Fitting an antibody Fv to a helix-turn-helix protein

A protein surface that mixes aromatic and charged side chains poses two problems at once: a binder must cover the nonpolar groups, and it must compensate any charges it shields from water. The largely helical site considered here, on a helix-turn-helix domain-containing protein from Actinomycetes, is such a surface. All structures and binding changes described are computational predictions, not observations.

Target sequence: MEDYTDDKWITRQELADRYGVPVKTPAEWASKGTGPRYAKFGRHVRYRLSDVIDWERKQFAHDKRDTA

Starting Fv: VH: QVQLQESGPGLVKPSQTLSLTCSFSGFSLSDETNAVGWIRQPSGKGLEWLAHIGSKDDKSYNPSLKSRLTISKDTSKNQVSLKITSVTAADTAVYFCAHLHFPVNIFDYWGQGTLVTVSS VL: DIQMTQSTSSLSASVGDRVTITCRASQSIYKVLNWYQQKPGKAVKLLIYYASDLESGVPSRFSGSGSGTDYTLTISSLQQEDFATYFCQQGYTSPRTFGQGTKLEIK

Here is the predicted structure of the unmutated complex.
């Protein structure tokens, strides 16, 4: 519970900026259940950076099989 | 096998527009997991990311150069193009195109690079 | 922008040596750090991603480590084909930025 002080939380816009895409892109991922895990704080969506990185690692490993 | 190859003019005069083409094979921009980016390297210096473009025409530009950069794609020809306007000697560099696994920021396959010299 | 610094621009070493190349970020990048190998006239090769993950086809003598702002690439027993320039790159945020490179030369 108190261990989250060193983890970073980002907004959906910050996630979109990270990838250089419109904010609708990660919104579509969330709707389809294909993106990183997120939490809702009221109507605000937040992503834990460690969950984003875990998701990215899985995406990269998966896509390498498909591009080769 | 993934392969990318850059082509460019070799020599461009100051104030003109530099146009580059990346031709690739082994993947398609119709697949949303693929993107192509441009990176340059002035002689004896480090690498500078310029731009990338994904399958949904989603574009990202280095903010320091954004006003001079235009990236575009032709998915059916497996080509990505980059234009740099109003060039100066500072734009003299080897230009690389590279594959990017969307959405991650990892350039896993690169072309061999093409030298562009800006000189009068 | 996050600045990536490779404080050593050139290293001399012999075949069989253990070599360590360092990279420092201007702020924490949470291990989102990639390493690339560049040889003249050849395509740049991805070696390491996320600080320590070895790209497919890269020899096991290459390894990476680090966290926060400080990262290292290690070659455990240098081979003749390893003489090249090595770049780190942060993938944590836009714009993507690279270190200036470390050229590894034969002694």
């Amino acid at each position: 519970m108190e261990d989250y002080t060193d983890d970073k939380w980002i907004t959906r816009q910050e996630l979109a900026d990270r990838y250089g895409v419109p904010v609708k892109t990660p919104a579509e991922w969330a709707s389809k259940g294909t993106g990183p895990r997120y939490a809702k704080f009221g109507r605000h969506v937040r992503y834990r950076l460690s969950d984003v990185i875990d998701w990215e690692r899985k995406q990269f490993a998966h896509d390498k099989r498909d591009t080769a | 096998q993934v392969q990318l190859q850059e082509s460019g003019p070799g020599l461009v005069k100051p104030s003109q527009t530099l146009s580059l083409t990346c031709s690739f094979s082994g993947f398609s921009l119709s697949d949303e997991t693929n993107a192509v980016g441009w990176i340059r390297q002035p002689s004896g210096k480090g690498l500078e990311w310029l731009a990338h473009i994904g399958s949904k025409d989603d574009k990202s530009y280095n903010p320091s150069l954004k006003s001079r950069l235009t990236i575009s794609k032709d998915t059916s020809k497996n080509q990505v193009s980059l234009k740099i306007t109003s060039v100066t000697a500072a734009d003299t560099a080897v230009y690389f195109c590279a594959h990017l696994h969307f959405p991650v920021n990892i350039f896993d396959y690169w072309g061999q690079g093409t030298l562009v010299t800006v000189s009068s | 922008d996050i600045q990536m610094t490779q404080s050593t621009s050139s290293l001399s070493a012999s075949v069989g040596d253990r070599v360590t190349i360092t990279c420092r970020a201007s702020q924490s990048i949470y291990k989102v750090l990639n390493w690339y190998q560049q040889k003249p006239g050849k395509a740049v090769k991805l070696l390491i991603y996320y600080a320590s993950d070895l790209e497919s086809g890269v020899p096991s003598r290459f390894s990476g480590s680090g966290s926060g702002t400080d990262y290292t690439l290690t070659i455990s027993s240098l081979q003749q084909e390893d003489f090249a320039t090595y770049f780190c790159q942060q993938g944590y945020t836009s714009p993507r930025t690279f270190g200036q490179g470390t050229k590894l030369e034969i002694k």

Binder residues are marked HC (heavy chain) or LC (light chain) and numbered sequentially along each chain. Unmarked residues belong to the target. Each variant is compared with the parent, the best design so far.

1. LC Y30W replaces a CDR-L1 tyrosine that rests against Lys8 and Leu49. The variant is predicted to bind the target better and becomes the parent. Tryptophan keeps both contacts and also reaches Tyr4 and Ile53, so its larger ring probably covers more nonpolar surface.

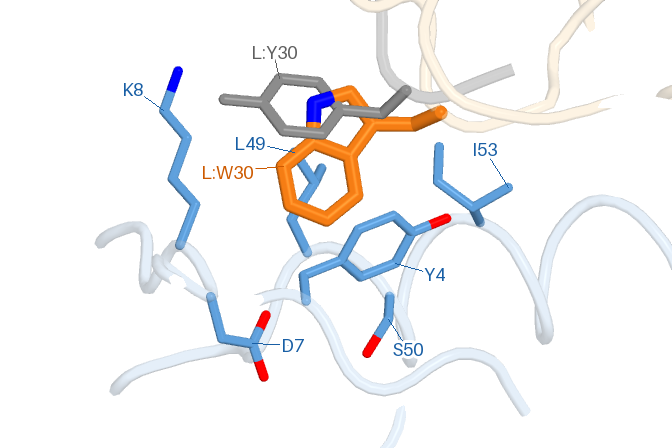
LC Y30W, with the old side chain gray, the new one orange, and target residues including Tyr4, Lys8, Leu49 and Ile53 blue. In every panel, a dashed line is a polar contact in that particular model; only those that persist from model to model count as bonds in the text.

2. HC D108F replaces a CDR-H3 aspartate that touches Phe60 and forms a salt bridge with Lys64. Under this mutation, predicted affinity goes up, and it is carried forward. Phenylalanine retains only the Phe60 contact. The pose shifts, bringing HC Val104 against Gln59 and letting HC Asn105 hydrogen-bond to the Arg18 backbone. Nonpolar packing and the new fit apparently outweigh the lost ion pair.

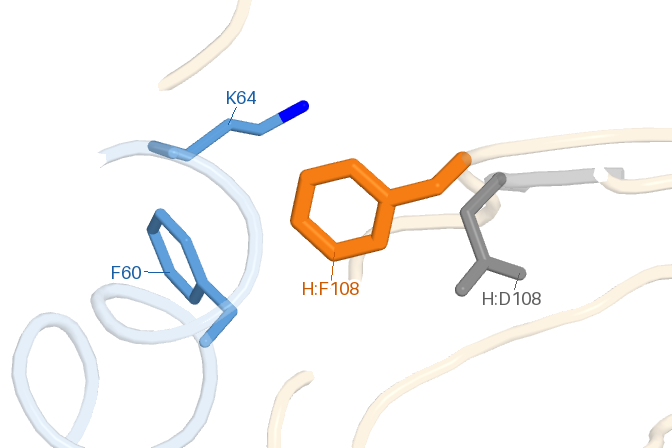
HC D108F with Phe60 and Lys64.

3. HC F102V shrinks a side chain lying on Val21, while LC W30Y restores tyrosine where tryptophan now meets Asp6, Lys8 and Leu49. What follows for computed binding is no net effect, so the parent stays. Valine only grazes Gln59, and tyrosine hydrogen-bonds to Lys8 while keeping Leu49. Both effects may be small here, or they may cancel.

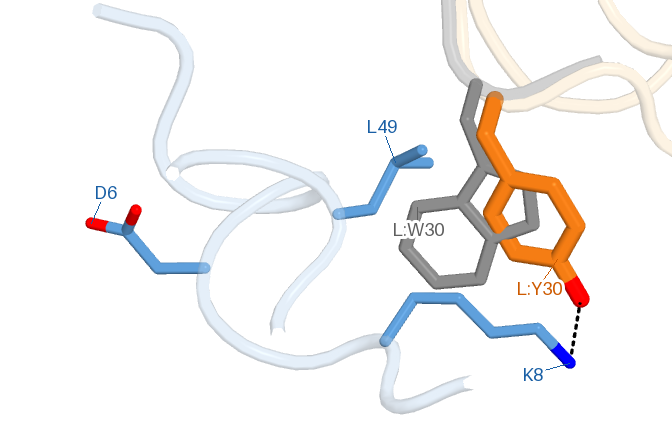
LC W30Y with Asp6, Lys8 and Leu49.

4. HC I106L alters a contact with Phe60, and LC S52E replaces a serine with no lasting target partner. The predicted effect is unfavorable for binding, and neither is kept. Leucine still meets Phe60 and glutamate finds no partner, but the Fv moves, losing the HC Asn105 bond to Arg18. Either altered branching or added charge could be responsible.

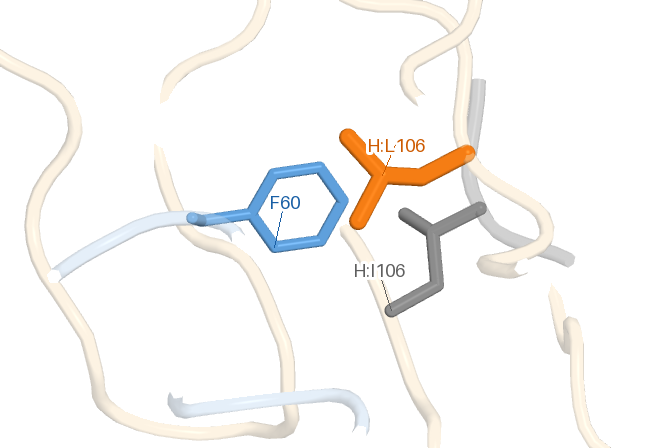
HC I106L beside Phe60.

5. LC Y92K replaces a CDR-L3 tyrosine that lies against Lys8 and Leu49 and hydrogen-bonds through its backbone to Arg18. The variant is expected to bind about as well, and the parent stands. The packing disappears but the hydrogen bond survives, suggesting that the main chain matters more here than the ring.

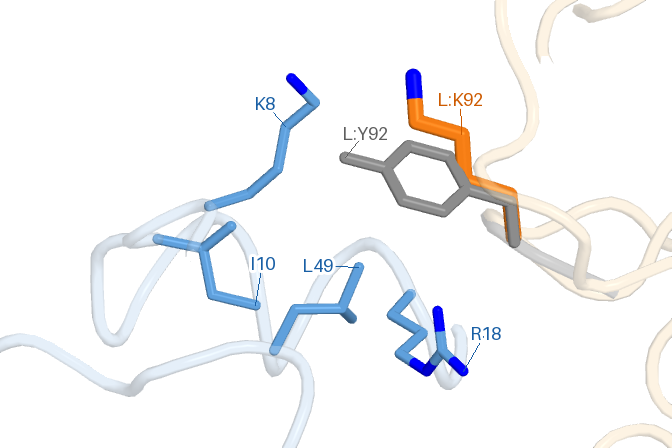
LC Y92K with Lys8, Ile10, Arg18 and Leu49.

6. LC K31L replaces a CDR-L1 lysine that only brushes Met1, Asp3 and Tyr4. Modelled affinity goes down sharply, and the mutation is dropped. Leucine makes no persistent contact, and a shifted pose rearranges the CDR-H3 packing. Attraction to the acidic N-terminus may be lost, although such faint contacts hardly explain so large a fall.

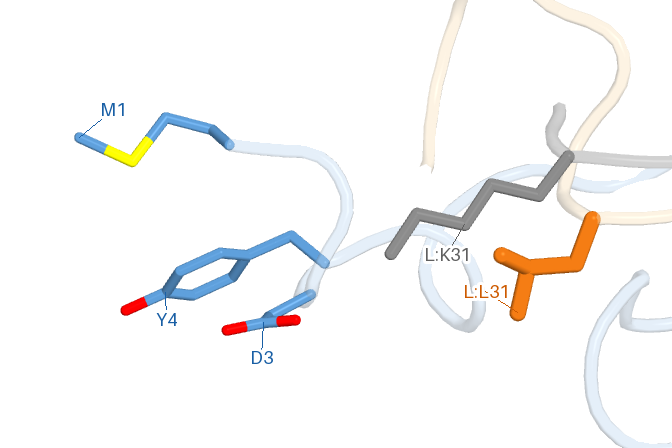
LC K31L with Met1, Asp3 and Tyr4.

7. HC P103D changes the CDR-H3 proline nestled against Tyr19, Trp29 and Trp55. What follows is a predicted impairment of binding, so proline stays. Aspartate keeps these neighbours and adds a backbone hydrogen bond to Tyr19, but stripping water from a carboxylate among aromatic rings probably costs more than the bond returns.

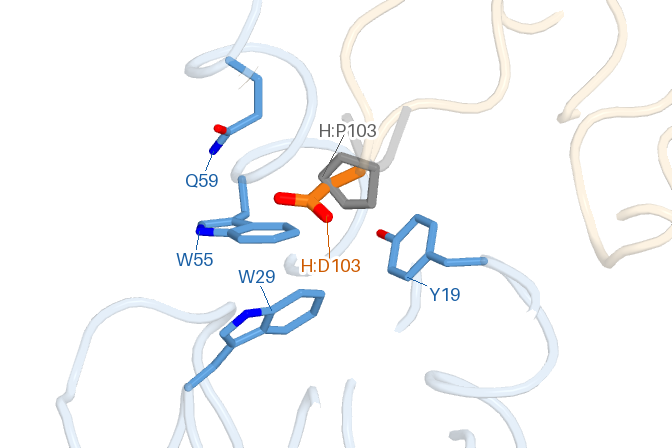
HC P103D with Tyr19, Trp29, Trp55 and Gln59.

8. LC Y50M and LC S52V both alter CDR-L2. The tyrosine contacts Ile53, Arg57 and Phe60 and hydrogen-bonds to Glu56, whereas the serine has no regular partner. The computed effect is strongly unfavorable, and both are discarded. Methionine loses Ile53 and Glu56, valine skims Arg57, and the shifted HC Pro103 leaves Trp29 and Trp55. Loss of the tyrosine is the likelier cause, though the pair does not isolate it.

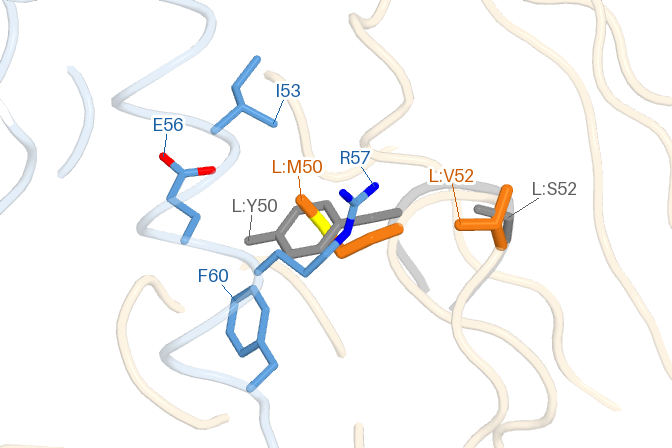
LC Y50M and LC S52V with Ile53, Glu56, Arg57 and Phe60, the old binder overlaid on the new pose.

9. LC D53Y replaces the CDR-L2 aspartate paired with Arg57, and LC T93Q replaces a threonine lightly touching Asp17 and Arg18. The variant is predicted to bind far worse and is set aside. Tyrosine lies against Arg57 and hydrogen-bonds to it, glutamine scarcely reaches Arg18, and the pose changes. A neutral ring may be a poor substitute for the salt bridge, but glutamine could also contribute.

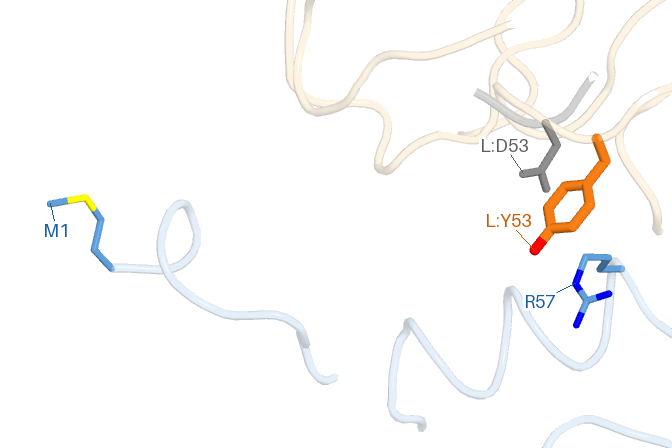
LC D53Y with Met1 and Arg57.

10. HC H101L replaces a histidine that contacts Gln59 and Phe60 and hydrogen-bonds to Asp63, while HC P103S replaces the proline beside Tyr19, Trp29 and Trp55. Under this pair, expected affinity goes down, and the parent remains. Both positions keep their packing partners, but the Asp63 bond is gone. That loss, a polar serine among aromatic rings, or both may account for the decline.

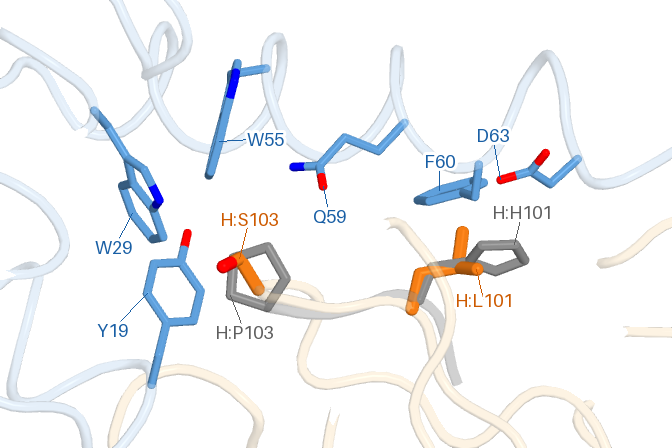
HC H101L and HC P103S with Tyr19, Trp29, Trp55, Gln59, Phe60 and Asp63.

11. HC S60N changes a CDR-H2 serine hydrogen-bonded to the Gly20 backbone. No net effect on modelled binding follows, and serine is retained. Asparagine bonds to the backbones of both Tyr19 and Gly20, but the added bond may merely replace one made with water.

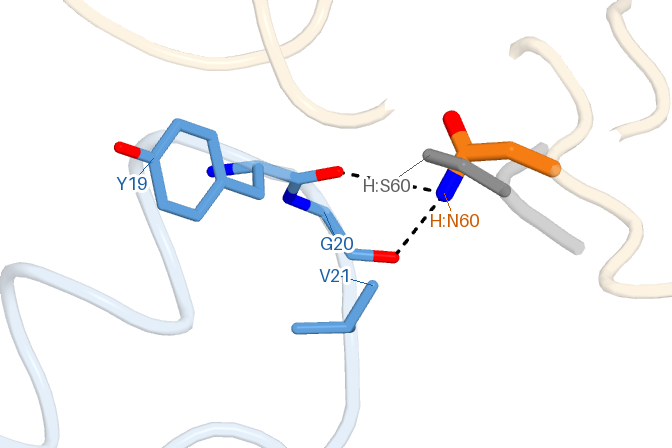
HC S60N with Tyr19, Gly20 and Val21.

12. LC Y92P replaces the tyrosine whose ring meets Lys8 and Leu49 and whose backbone bonds to Arg18. The predicted effect is highly unfavorable, and tyrosine stays. Proline loses both the packing and the bond, and the Fv shifts. Since lysine is tolerated here, the likely cause is proline's constrained backbone, which also lacks an amide hydrogen.

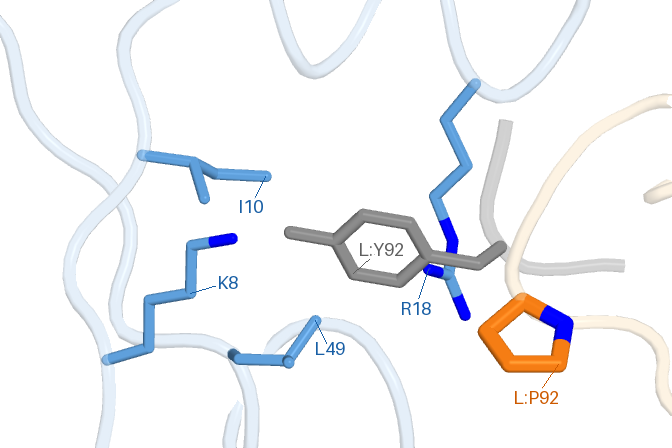
LC Y92P with Lys8, Ile10, Arg18 and Leu49.

13. LC G91L adds a side chain to a CDR-L3 glycine in marginal contact with Arg18. The variant is computed to bind much worse and is rejected. Leucine's backbone bonds to Arg18, but HC Asn105 loses its bond to that residue and HC Val104 leaves Gln59. The added bulk may disturb the neighbouring CDR-H3.

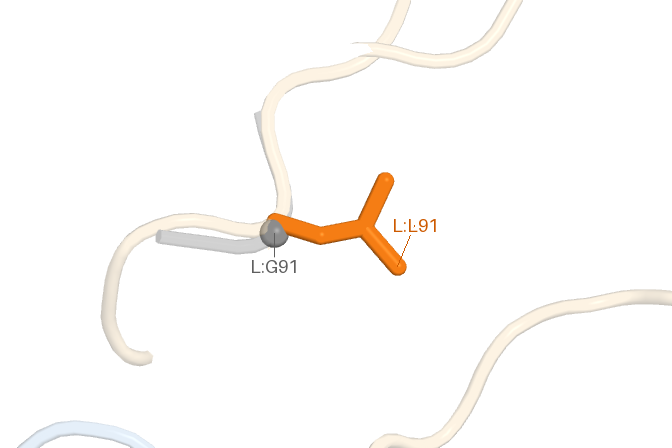
LC G91L, with no target residue near enough to draw.

14. HC N105D replaces the asparagine bonded to the Arg18 backbone, and LC V32Y enlarges a CDR-L1 valine that just reaches Arg18 and Ile53. Predicted affinity goes down, so neither is adopted. Tyrosine settles against Arg18, Leu49 and Ile53, but aspartate loses the hydrogen bond. A carboxylate cannot donate such a bond, a plausible cause, although crowding by tyrosine is also possible.

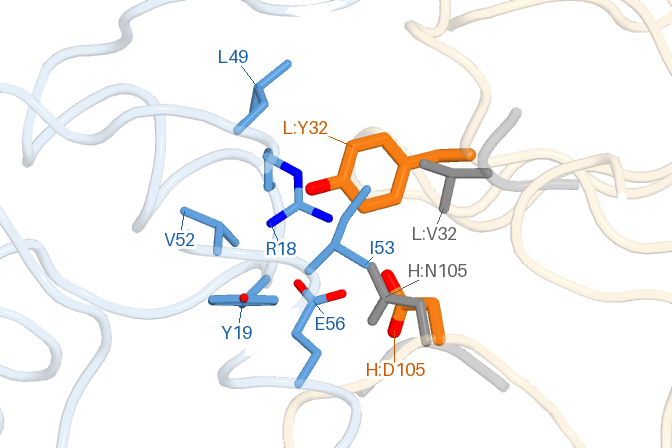
HC N105D and LC V32Y with target residues including Arg18, Leu49 and Ile53.

15. LC Y50W enlarges the ring that touches Ile53, Arg57 and Phe60 and bonds to Glu56. What follows is severe impairment of predicted binding, and the parent is unchanged. Tryptophan touches Glu56 without bonding to it and loses Ile53, while HC Ile106 parts from Phe60. As with methionine, the result suggests that this position needs tyrosine's shape and hydroxyl.

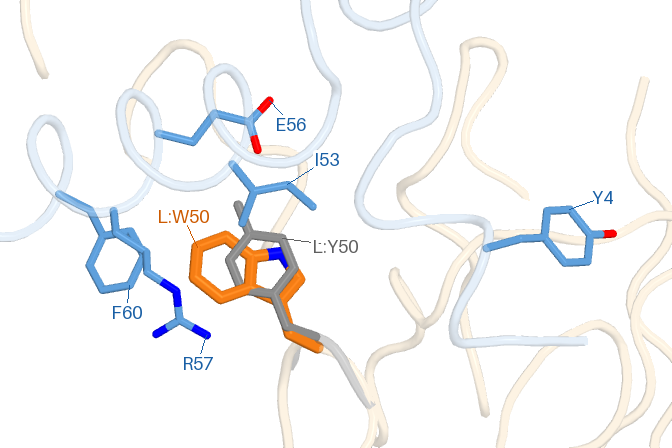
LC Y50W with Tyr4, Ile53, Glu56, Arg57 and Phe60.

16. HC H101N replaces the histidine contacting Gln59, Phe60 and Asp63, and LC D53E lengthens the acid paired with Arg57. The modelled effect is neutral for binding, and neither is carried forward. Asparagine still touches Phe60 and hydrogen-bonds to Asp63, and glutamate keeps the salt bridge. Preserving these interactions seems to matter more than residue identity.

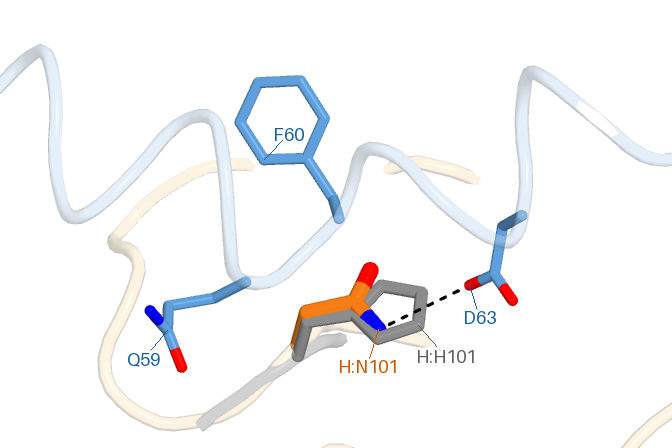
HC H101N with Gln59, Phe60 and Asp63.

17. HC P103F replaces the proline against Tyr19, Trp29 and Trp55, and LC V32D replaces the valine loosely touching Arg18 and Ile53. The variant is predicted to bind better, and both mutations are kept. Phenylalanine holds the aromatic contacts and extends to Val21 and Thr25, while aspartate forms a salt bridge with Arg18. Fuller packing and charge pairing could each help, but their contributions cannot be separated.

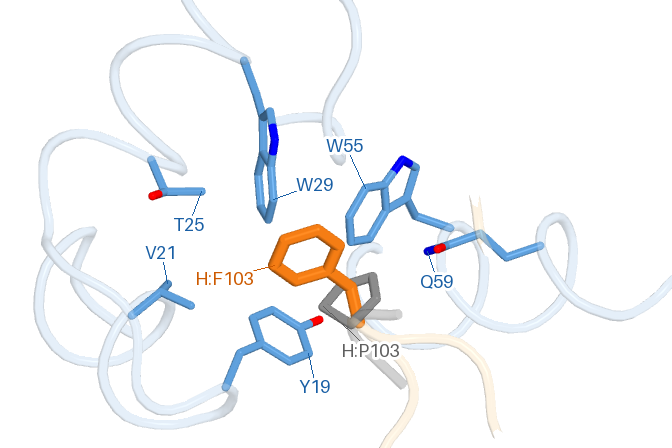
HC P103F with Tyr19, Val21, Thr25, Trp29, Trp55 and Gln59.

The best design combines HC P103F, HC D108F, LC Y30W and LC V32D. It is predicted to bind far better than the starting Fv, and its interface is modelled with confidence.

Final Fv: VH: QVQLQESGPGLVKPSQTLSLTCSFSGFSLSDETNAVGWIRQPSGKGLEWLAHIGSKDDKSYNPSLKSRLTISKDTSKNQVSLKITSVTAADTAVYFCAHLHFFVNIFFYWGQGTLVTVSS VL: DIQMTQSTSSLSASVGDRVTITCRASQSIWKDLNWYQQKPGKAVKLLIYYASDLESGVPSRFSGSGSGTDYTLTISSLQQEDFATYFCQQGYTSPRTFGQGTKLEIK

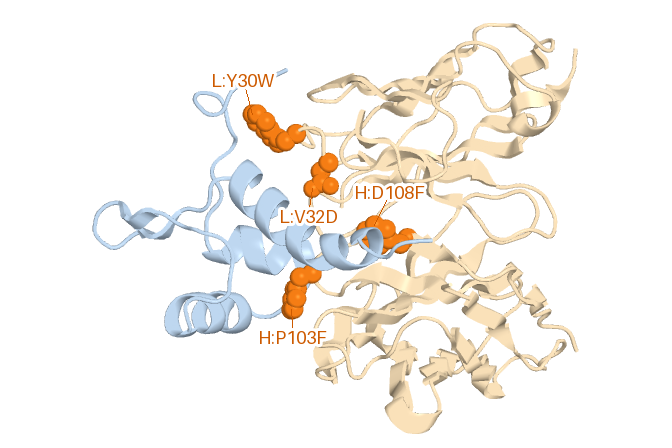
The final complex, with the target pale blue, the binder pale orange and side chains that differ from the start as orange spheres.

The predictions favor a CDR-H3 that covers two nonpolar patches. The one around Tyr19, Trp29 and Trp55 appears to prefer a large hydrophobic residue at HC 103. The other, at Phe60, is met by HC Val104, HC Ile106 and HC Phe108, the last preferred even at the cost of a salt bridge. Tryptophan suits LC 30 beside Lys8 and Leu49, though its advantage may depend on context.

Around these patches, the predictions favor matched polar groups: tyrosine at LC 50 for Glu56, acids at LC 53 for Arg57 and probably LC 32 for Arg18, and hydrogen-bond donors at HC 101 for Asp63 and HC 105 for the Arg18 backbone. Several of these preferences rest on paired mutations. The predicted changes to avoid are an acid among the aromatic rings, a hydrophobic replacement for LC Lys31, bulk at LC Gly91 and proline at LC 92.